User: The target is a bacterial BFD-like [2Fe-2S]-binding domain-containing protein: MIDLDTEICVCNSLTLKDIAECIKENNFTTLEELLENDICPMGDKCESCRDEGYHNDGLNLPMVLAMVKRKQI

The starting binder is an antibody Fv: VH: QVQLVQSGAEVKKPGASVKVSCKASGYTVSYLLINWVRQATGQGLEWMGWINLYNGRTGYAQKFQGRVTMTRNTSISTAYMELSSLRSEDTAVYYCARLANGGSRNSKAYWGQGTTVTVSS VL: QSVLTQPPSVSAAPGQKVTISCSGSSSLIEKNLVSWYQQLPGTAPKLLIYDDNKRASGIPDRFSGSKSGTSATLGITGLQTGDEADYYCGTLDLSGEPRYVFGGGTKLTVL

Predicted starting complex, target first:
Amino acid sequence: MIDLDTEICVCNSLTLKDIAECIKENNFTTLEELLENDICPMGDKCESCRDEGYHNDGLNLPMVLAMVKRKQI
Amino acid sequence: QVQLVQSGAEVKKPGASVKVSCKASGYTVSYLLINWVRQATGQGLEWMGWINLYNGRTGYAQKFQGRVTMTRNTSISTAYMELSSLRSEDTAVYYCARLANGGSRNSKAYWGQGTTVTVSS
Amino acid sequence: QSVLTQPPSVSAAPGQKVTISCSGSSSLIEKNLVSWYQQLPGTAPKLLIYDDNKRASGIPDRFSGSKSGTSATLGITGLQTGDEADYYCGTLDLSGEPRYVFGGGTKLTVL
């Protein structure tokens, strides 16, 4: 069971729920769109956020995008 | 362009509390992480903590834990910082700011104009 | 508690170059991205440099940032009297609970 309050972006204190809502509201479909946006800023040099997840059990930005795309969240 | 506009100057007695507001305006402010930073006259910048405007999550500097409370009202894009049990040493200019937290390709920083809080008997 | 250390003051003549250092632990400097802020007298700070070496929008290229090991450096060339200000480095410390750390500040005097 996925905890929507899991912190994904520690730099900006954004949770899984927050990022998923930002992706949906702005129709982001690629990691590049999510990294480039000025609405919910994400790290672009933090490999943990991009590849491995930071402060969580491996949840990262590509996984959140995939979850939103698949309507899992 | 994002702007941060703070409430006006405050004069308080020792032992009182102060609550400073910071209104964010601009079309991309919903997810802002608002930092509170203070500066006593002739001194450096001192980070107090942060609050995320969207989700209300906070982080406080250890020095202020127990005396500071940060809140927000999402419908008016406003963050608040309340500091209790004021002492003369709390006399400072209080800023709200989005700081450059690293990692964003469009990293930007915005600072409010500052709010002078004077604590005197 | 980890701190960022800056010289209290630096000075140079107009047209000259100055560097301002910011040193700290590996967890503050090496493992994090360093930003630099300028505070002109009587004003709020503004961002000069982010991500160690990237200039903020509108900042002229005579301002530069670099980092080596546990030391970050702000460089200013072609000094102008309007550069007289306080300069702060800053990092987000993620070694424990996240916290933002400023250096003590450096007063630049242009003589």

Where do they meet?

Reply: The antibody covers target loops around V10 to T15 and D38 to G43, plus neighboring helices. The site mixes nonpolar residues, including L14, C22, I39 and C40, with acidic ones such as E7, D18, D38 and D44. Antibody residues carry HC or LC for the heavy or light chain, numbered sequentially along each. All structures and binding effects here are computed and would need experiments to confirm them.

User: Does the HC R57Y variant bind more tightly than the starting design?

Reply: No, it is predicted to bind far less tightly. HC R57, in CDR-H2, forms a salt bridge with target E7, hydrogen bonds to target S13 and rests against target T15. Tyrosine has no positive charge to pair with the glutamate, a plausible cause, though the variant cannot be placed reliably.

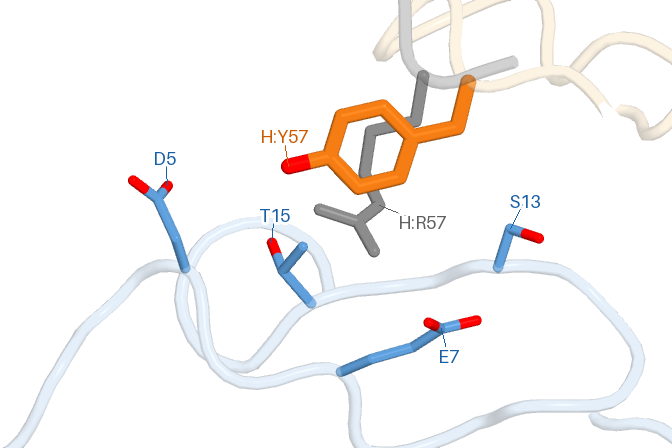
HC R57Y near target D5, E7, S13 and T15, with the old side chain gray, the new one orange and target residues blue. Throughout, dashed lines are the polar contacts of just the one model drawn; a bond that most other predictions lack is treated as absent in the text.

User: Explain what HC T28N with HC N52Q does to binding.

Reply: The pair greatly enhances predicted binding. In CDR-H1, HC N28 lies against target D38 and I39, as threonine does. In CDR-H2, HC Q52 keeps the hydrogen bond to the target N12 backbone and adds packing against target S13 and L14. Elsewhere, HC Y31 loses a hydrogen bond to the target C22 backbone, and LC K54 no longer sits near the like charge of target K45. Glutamine's longer reach may explain the gain, but neither mutation is tested alone. Both carry forward.

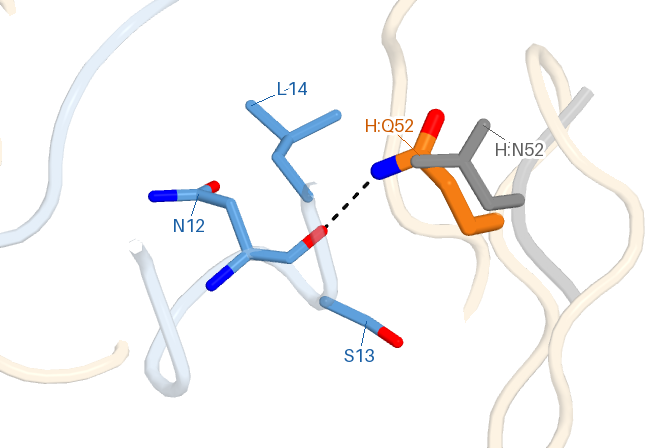
HC N52Q beside target N12, S13 and L14.

User: What does HC R105G with LC G96N do to affinity?

Reply: It leaves predicted affinity about the same, and neither mutation is kept. HC R105, in CDR-H3, touches target L35 and forms a salt bridge with target E36, but also lies near positively charged target R50. Glycine only grazes target D38. Lost attraction and relieved repulsion may offset each other. LC position 96, in CDR-L3, makes no lasting contact either way.

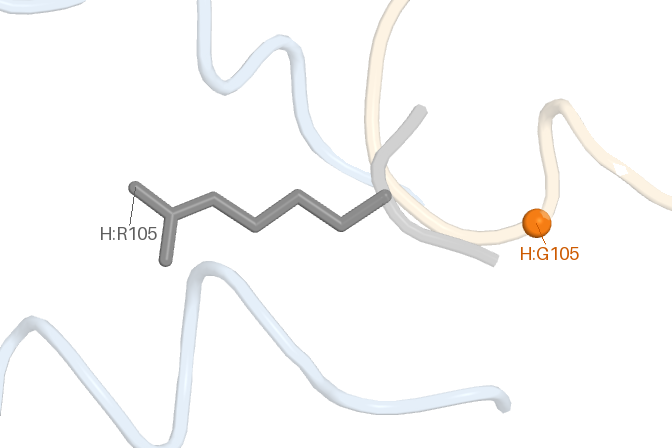
HC R105G, with the old binder laid onto the new pose and no target residue near enough to draw.

User: Does HC Y31D improve binding?

Reply: No, it makes predicted binding far worse. The HC Y31 ring, in CDR-H1, nestles against target L14, C22, I39 and C40, whereas aspartate only skims target I39, C40 and P41. A short, charged side chain is probably a poor cover for this nonpolar patch.

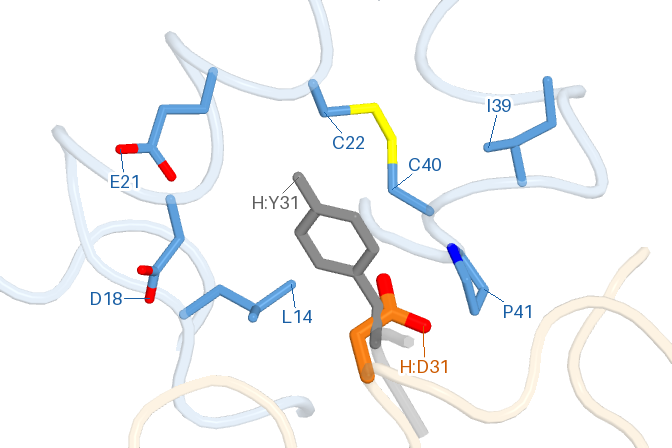
HC Y31D among target L14, C22, I39, C40 and P41.

User: Does HC R105Y compromise recognition of the target?

Reply: No, modelled recognition is essentially unaffected. Tyrosine trades the salt bridge with target E36 for packing against target D38 and P41. Since glycine is also tolerated, this side chain seems to contribute little overall. Arginine stays.

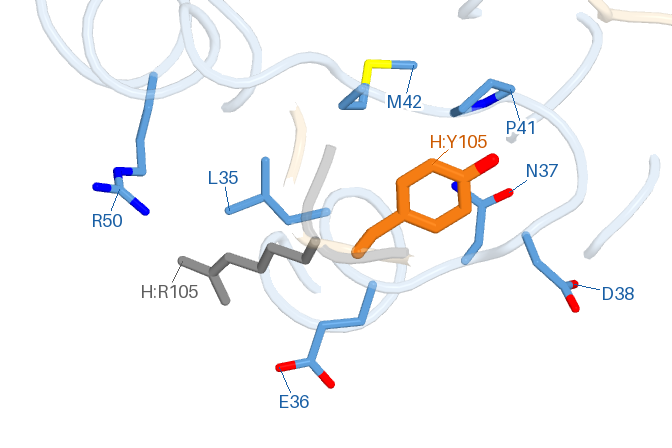
HC R105Y with target L35, E36, D38, P41 and R50.

User: Does the HC R57T variant bind more tightly than the best design so far?

Reply: No, far less tightly, according to the prediction. Threonine hydrogen bonds to target S13 but gives up the salt bridge with target E7 and the contact with target T15. HC N101 also loses its bond to the target C11 backbone. Together with the tyrosine result, this suggests that arginine's reach and charge matter here.

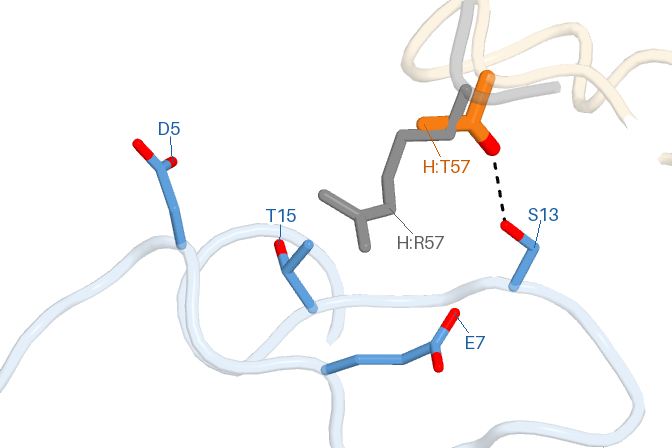
HC R57T near target D5, E7, S13 and T15.

User: Explain how HC N28L with HC N101K affects binding.

Reply: The pair severely impairs computed binding. HC L28 still touches target I39 but no longer target D38. In CDR-H3, HC K101 loses asparagine's hydrogen bond to the target C11 backbone and merely brushes target D44, so the added charge finds no salt bridge. Either mutation could be responsible.

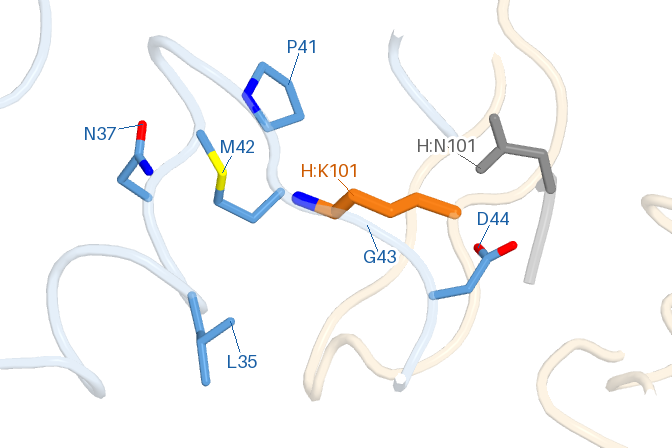
HC N101K near target P41, G43 and D44, with the old binder laid onto the new pose.

User: What does HC Y54H with HC N55L do to affinity?

Reply: It sharply reduces predicted affinity. Both original CDR-H2 residues lean on target D18. HC Y54 also hydrogen bonds to target E21, and HC N55 to target D18 and the target S13 backbone. Histidine is shorter than tyrosine and leucine's side chain cannot hydrogen bond, so this network may unravel, but no dependable pose shows it.

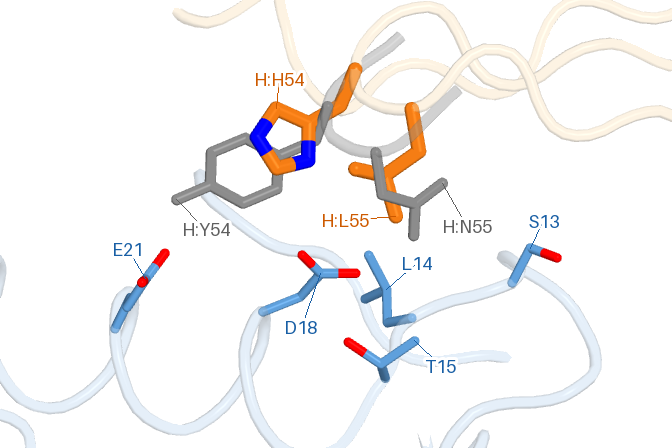
HC Y54H and HC N55L beside target S13, D18 and E21.

User: Does HC Y31P with HC L33I improve binding?

Reply: No, binding is expected to be far worse. Proline removes the ring covering the target's nonpolar patch and may distort CDR-H1. Isoleucine alters the branching where HC L33 meets target N12. The variant's placement is uncertain, and the two effects cannot be separated.

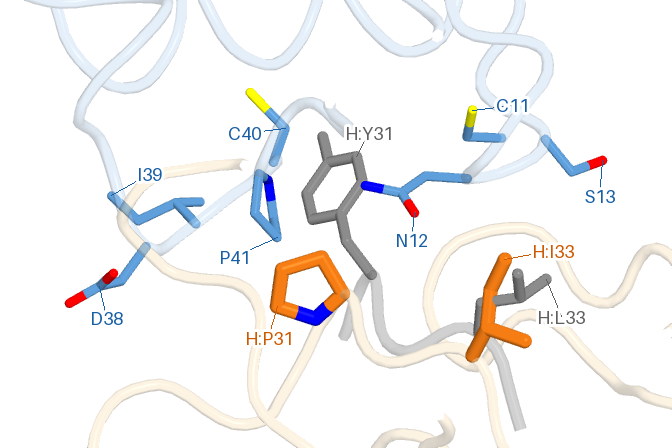
HC Y31P and HC L33I with target N12, I39 and C40.

User: Does HC L33Y compromise recognition?

Reply: Yes, predicted recognition is badly compromised. HC L33 fits against target N12, and a bulkier tyrosine may crowd that loop. This is an inference from size, since the variant has no trustworthy pose.

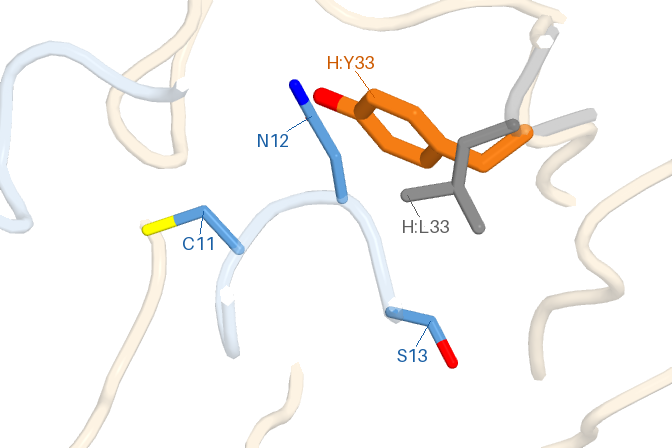
HC L33Y beside target C11, N12 and S13.

User: Does a design with HC Y31F and LC G96A bind more tightly than the best design so far?

Reply: No, it is predicted to bind about as tightly, and neither mutation carries forward. Phenylalanine covers target L14, C22, I39 and C40 just as tyrosine does, suggesting that the ring is the useful part. LC A96, like glycine, has no consistent contact with the target.

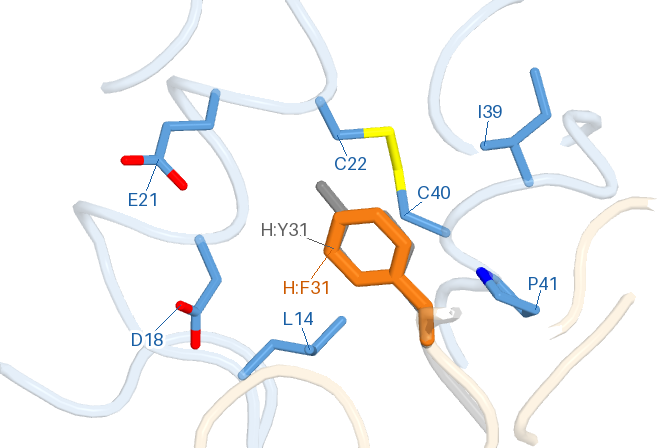
HC Y31F among target L14, C22, I39 and C40.

User: Explain what HC Y54R with HC N55I does to binding.

Reply: The pair strongly impairs modelled binding. Arginine might seem suited to acidic target D18 and E21, but it replaces a ring already in contact there, while isoleucine cannot reproduce the side-chain hydrogen bonds of HC N55. The new contacts are unresolved, as is each mutation's share of the loss.

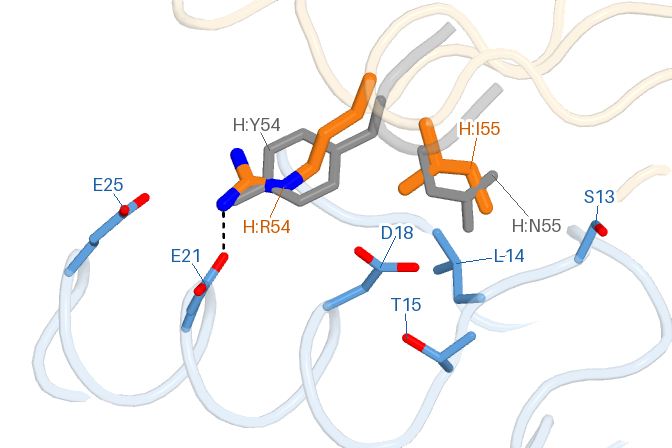
HC Y54R and HC N55I near target S13, D18, E21 and E25.

User: What does HC Y31F alone do to affinity?

Reply: It leaves predicted affinity roughly unchanged. The ring again meets target L14, C22, I39 and C40. With no second mutation to mask an effect, the hydroxyl appears dispensable in this design. Tyrosine is retained.

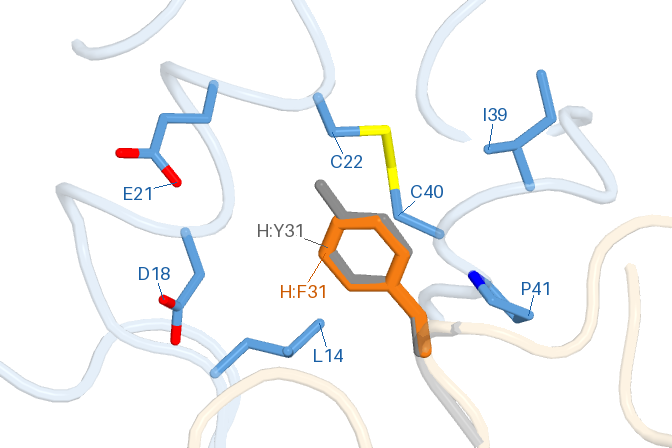
HC Y31F with target L14, D18, C22, I39 and C40.

User: Does LC L94I improve binding?

Reply: No, the predicted effect is roughly neutral, so leucine stays. At this CDR-L3 position, both side chains rest against target V10 and K45. The contact apparently accepts either branching pattern in a nonpolar residue of this size.

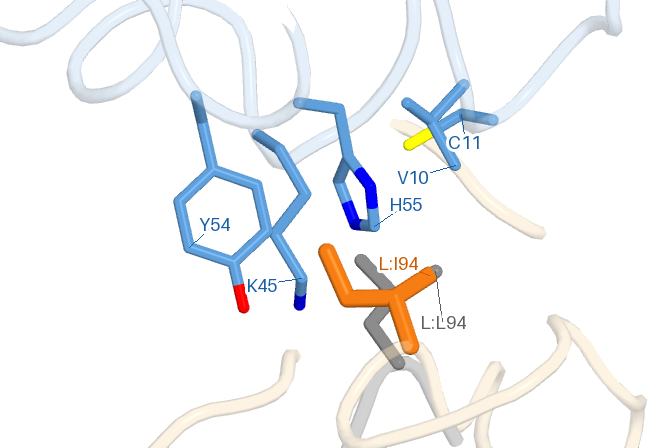
LC L94I near target V10, C11 and K45.

User: Does HC R57Y compromise recognition when made in the best design so far?

Reply: Yes, computed recognition suffers greatly, as it does in the starting design. The mutation removes the arginine that pairs with target E7 and lies along target T15, and again no convincing pose emerges. HC N28 and HC Q52 do not seem to compensate.

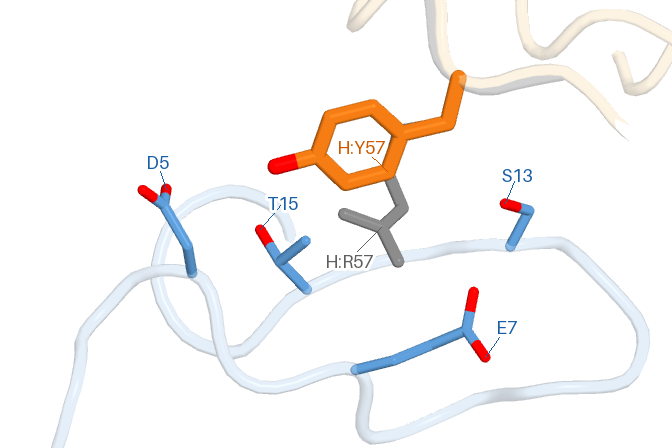
HC R57Y near target E7, S13 and T15, with the variant laid onto the earlier design's pose.

User: Does the HC G102Q variant bind more tightly than the best design so far?

Reply: Yes, it is predicted to bind more tightly, and the mutation carries forward. This CDR-H3 glycine makes only glancing contact with target G43 and D44, and glutamine is similarly marginal against target C11 and G43, so direct contacts do not explain the gain. Nearby, HC N106 gains a hydrogen bond to target D38, while HC N101 loses its bond to the target C11 backbone. The loop may settle into a more favorable shape.

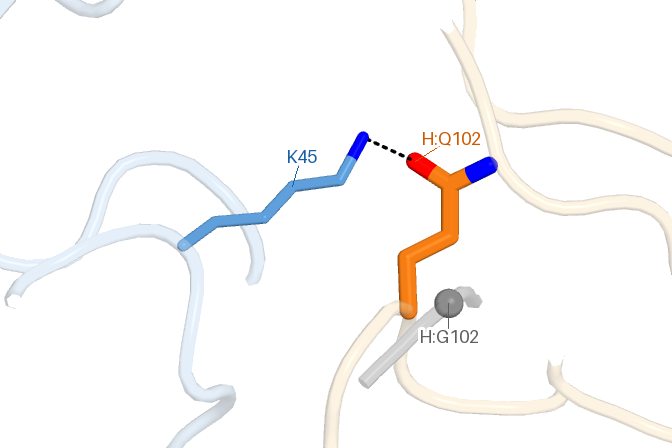
HC G102Q with target K45.

User: Explain how HC Y31P with HC L33E affects binding.

Reply: The pair greatly impairs predicted binding. In the best design so far, HC Y31 covers the nonpolar patch, touches target D18 and hydrogen bonds to the target C22 backbone, while HC L33 meets target N12. Removing the ring and bringing negative charge to an acidic site could both hurt, though the variant's pose is too uncertain to tell.

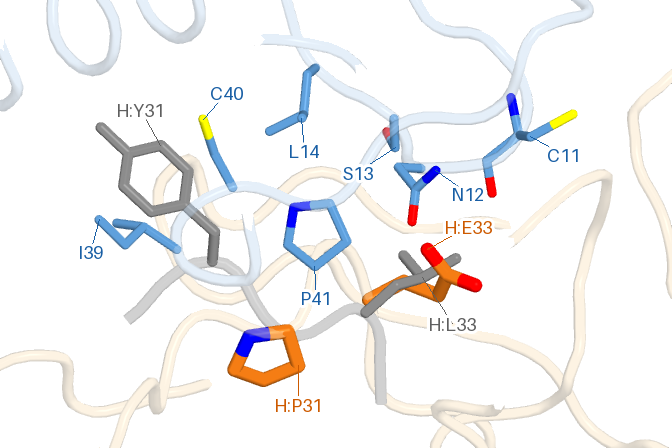
HC Y31P and HC L33E near target N12, L14, I39 and C40, with the variant laid onto the earlier design's pose.

User: Which design is best overall?

Reply: The one carrying HC T28N, HC N52Q and HC G102Q. It is predicted to bind far better than the starting design, with moderate confidence in the modelled interface.

Its sequence is: VH: QVQLVQSGAEVKKPGASVKVSCKASGYNVSYLLINWVRQATGQGLEWMGWIQLYNGRTGYAQKFQGRVTMTRNTSISTAYMELSSLRSEDTAVYYCARLANQGSRNSKAYWGQGTTVTVSS VL: QSVLTQPPSVSAAPGQKVTISCSGSSSLIEKNLVSWYQQLPGTAPKLLIYDDNKRASGIPDRFSGSKSGTSATLGITGLQTGDEADYYCGTLDLSGEPRYVFGGGTKLTVL

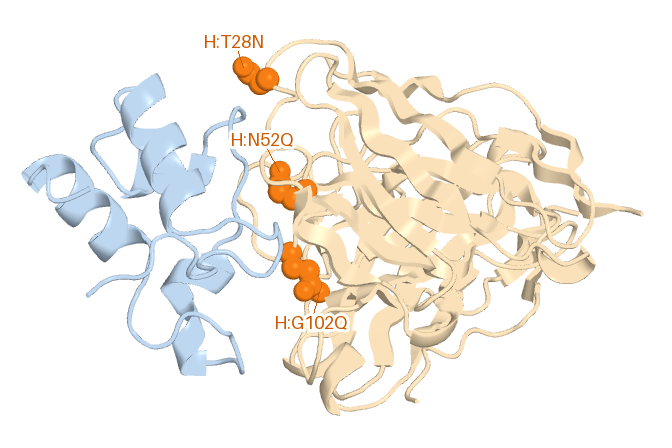
The final complex, with the target pale blue, the binder pale orange and the side chains from HC T28N, HC N52Q and HC G102Q as orange spheres.

User: What does this target want from a binder?

Reply: The predictions favor an interface anchored by CDR-H1 and CDR-H2: an aromatic ring at HC position 31 over target L14, C22, I39 and C40, arginine at HC position 57 reaching target E7, and leucine at HC position 33 against target N12. They also favor keeping HC Y54 and HC N55 as hydrogen-bond partners for target E21, D18 and S13, although these are only changed together.

The predicted gains come from polar amides: HC N28 with HC Q52, and HC Q102, which may act indirectly. HC position 105 and LC positions 94 and 96 tolerate the substitutions tried. The predictions argue against losing the ring at HC position 31, shortening or neutralizing HC R57, putting a bulky ring at HC position 33, combining HC N28L with HC N101K, or replacing HC Y54 and HC N55 with pairs that make the latter position nonpolar.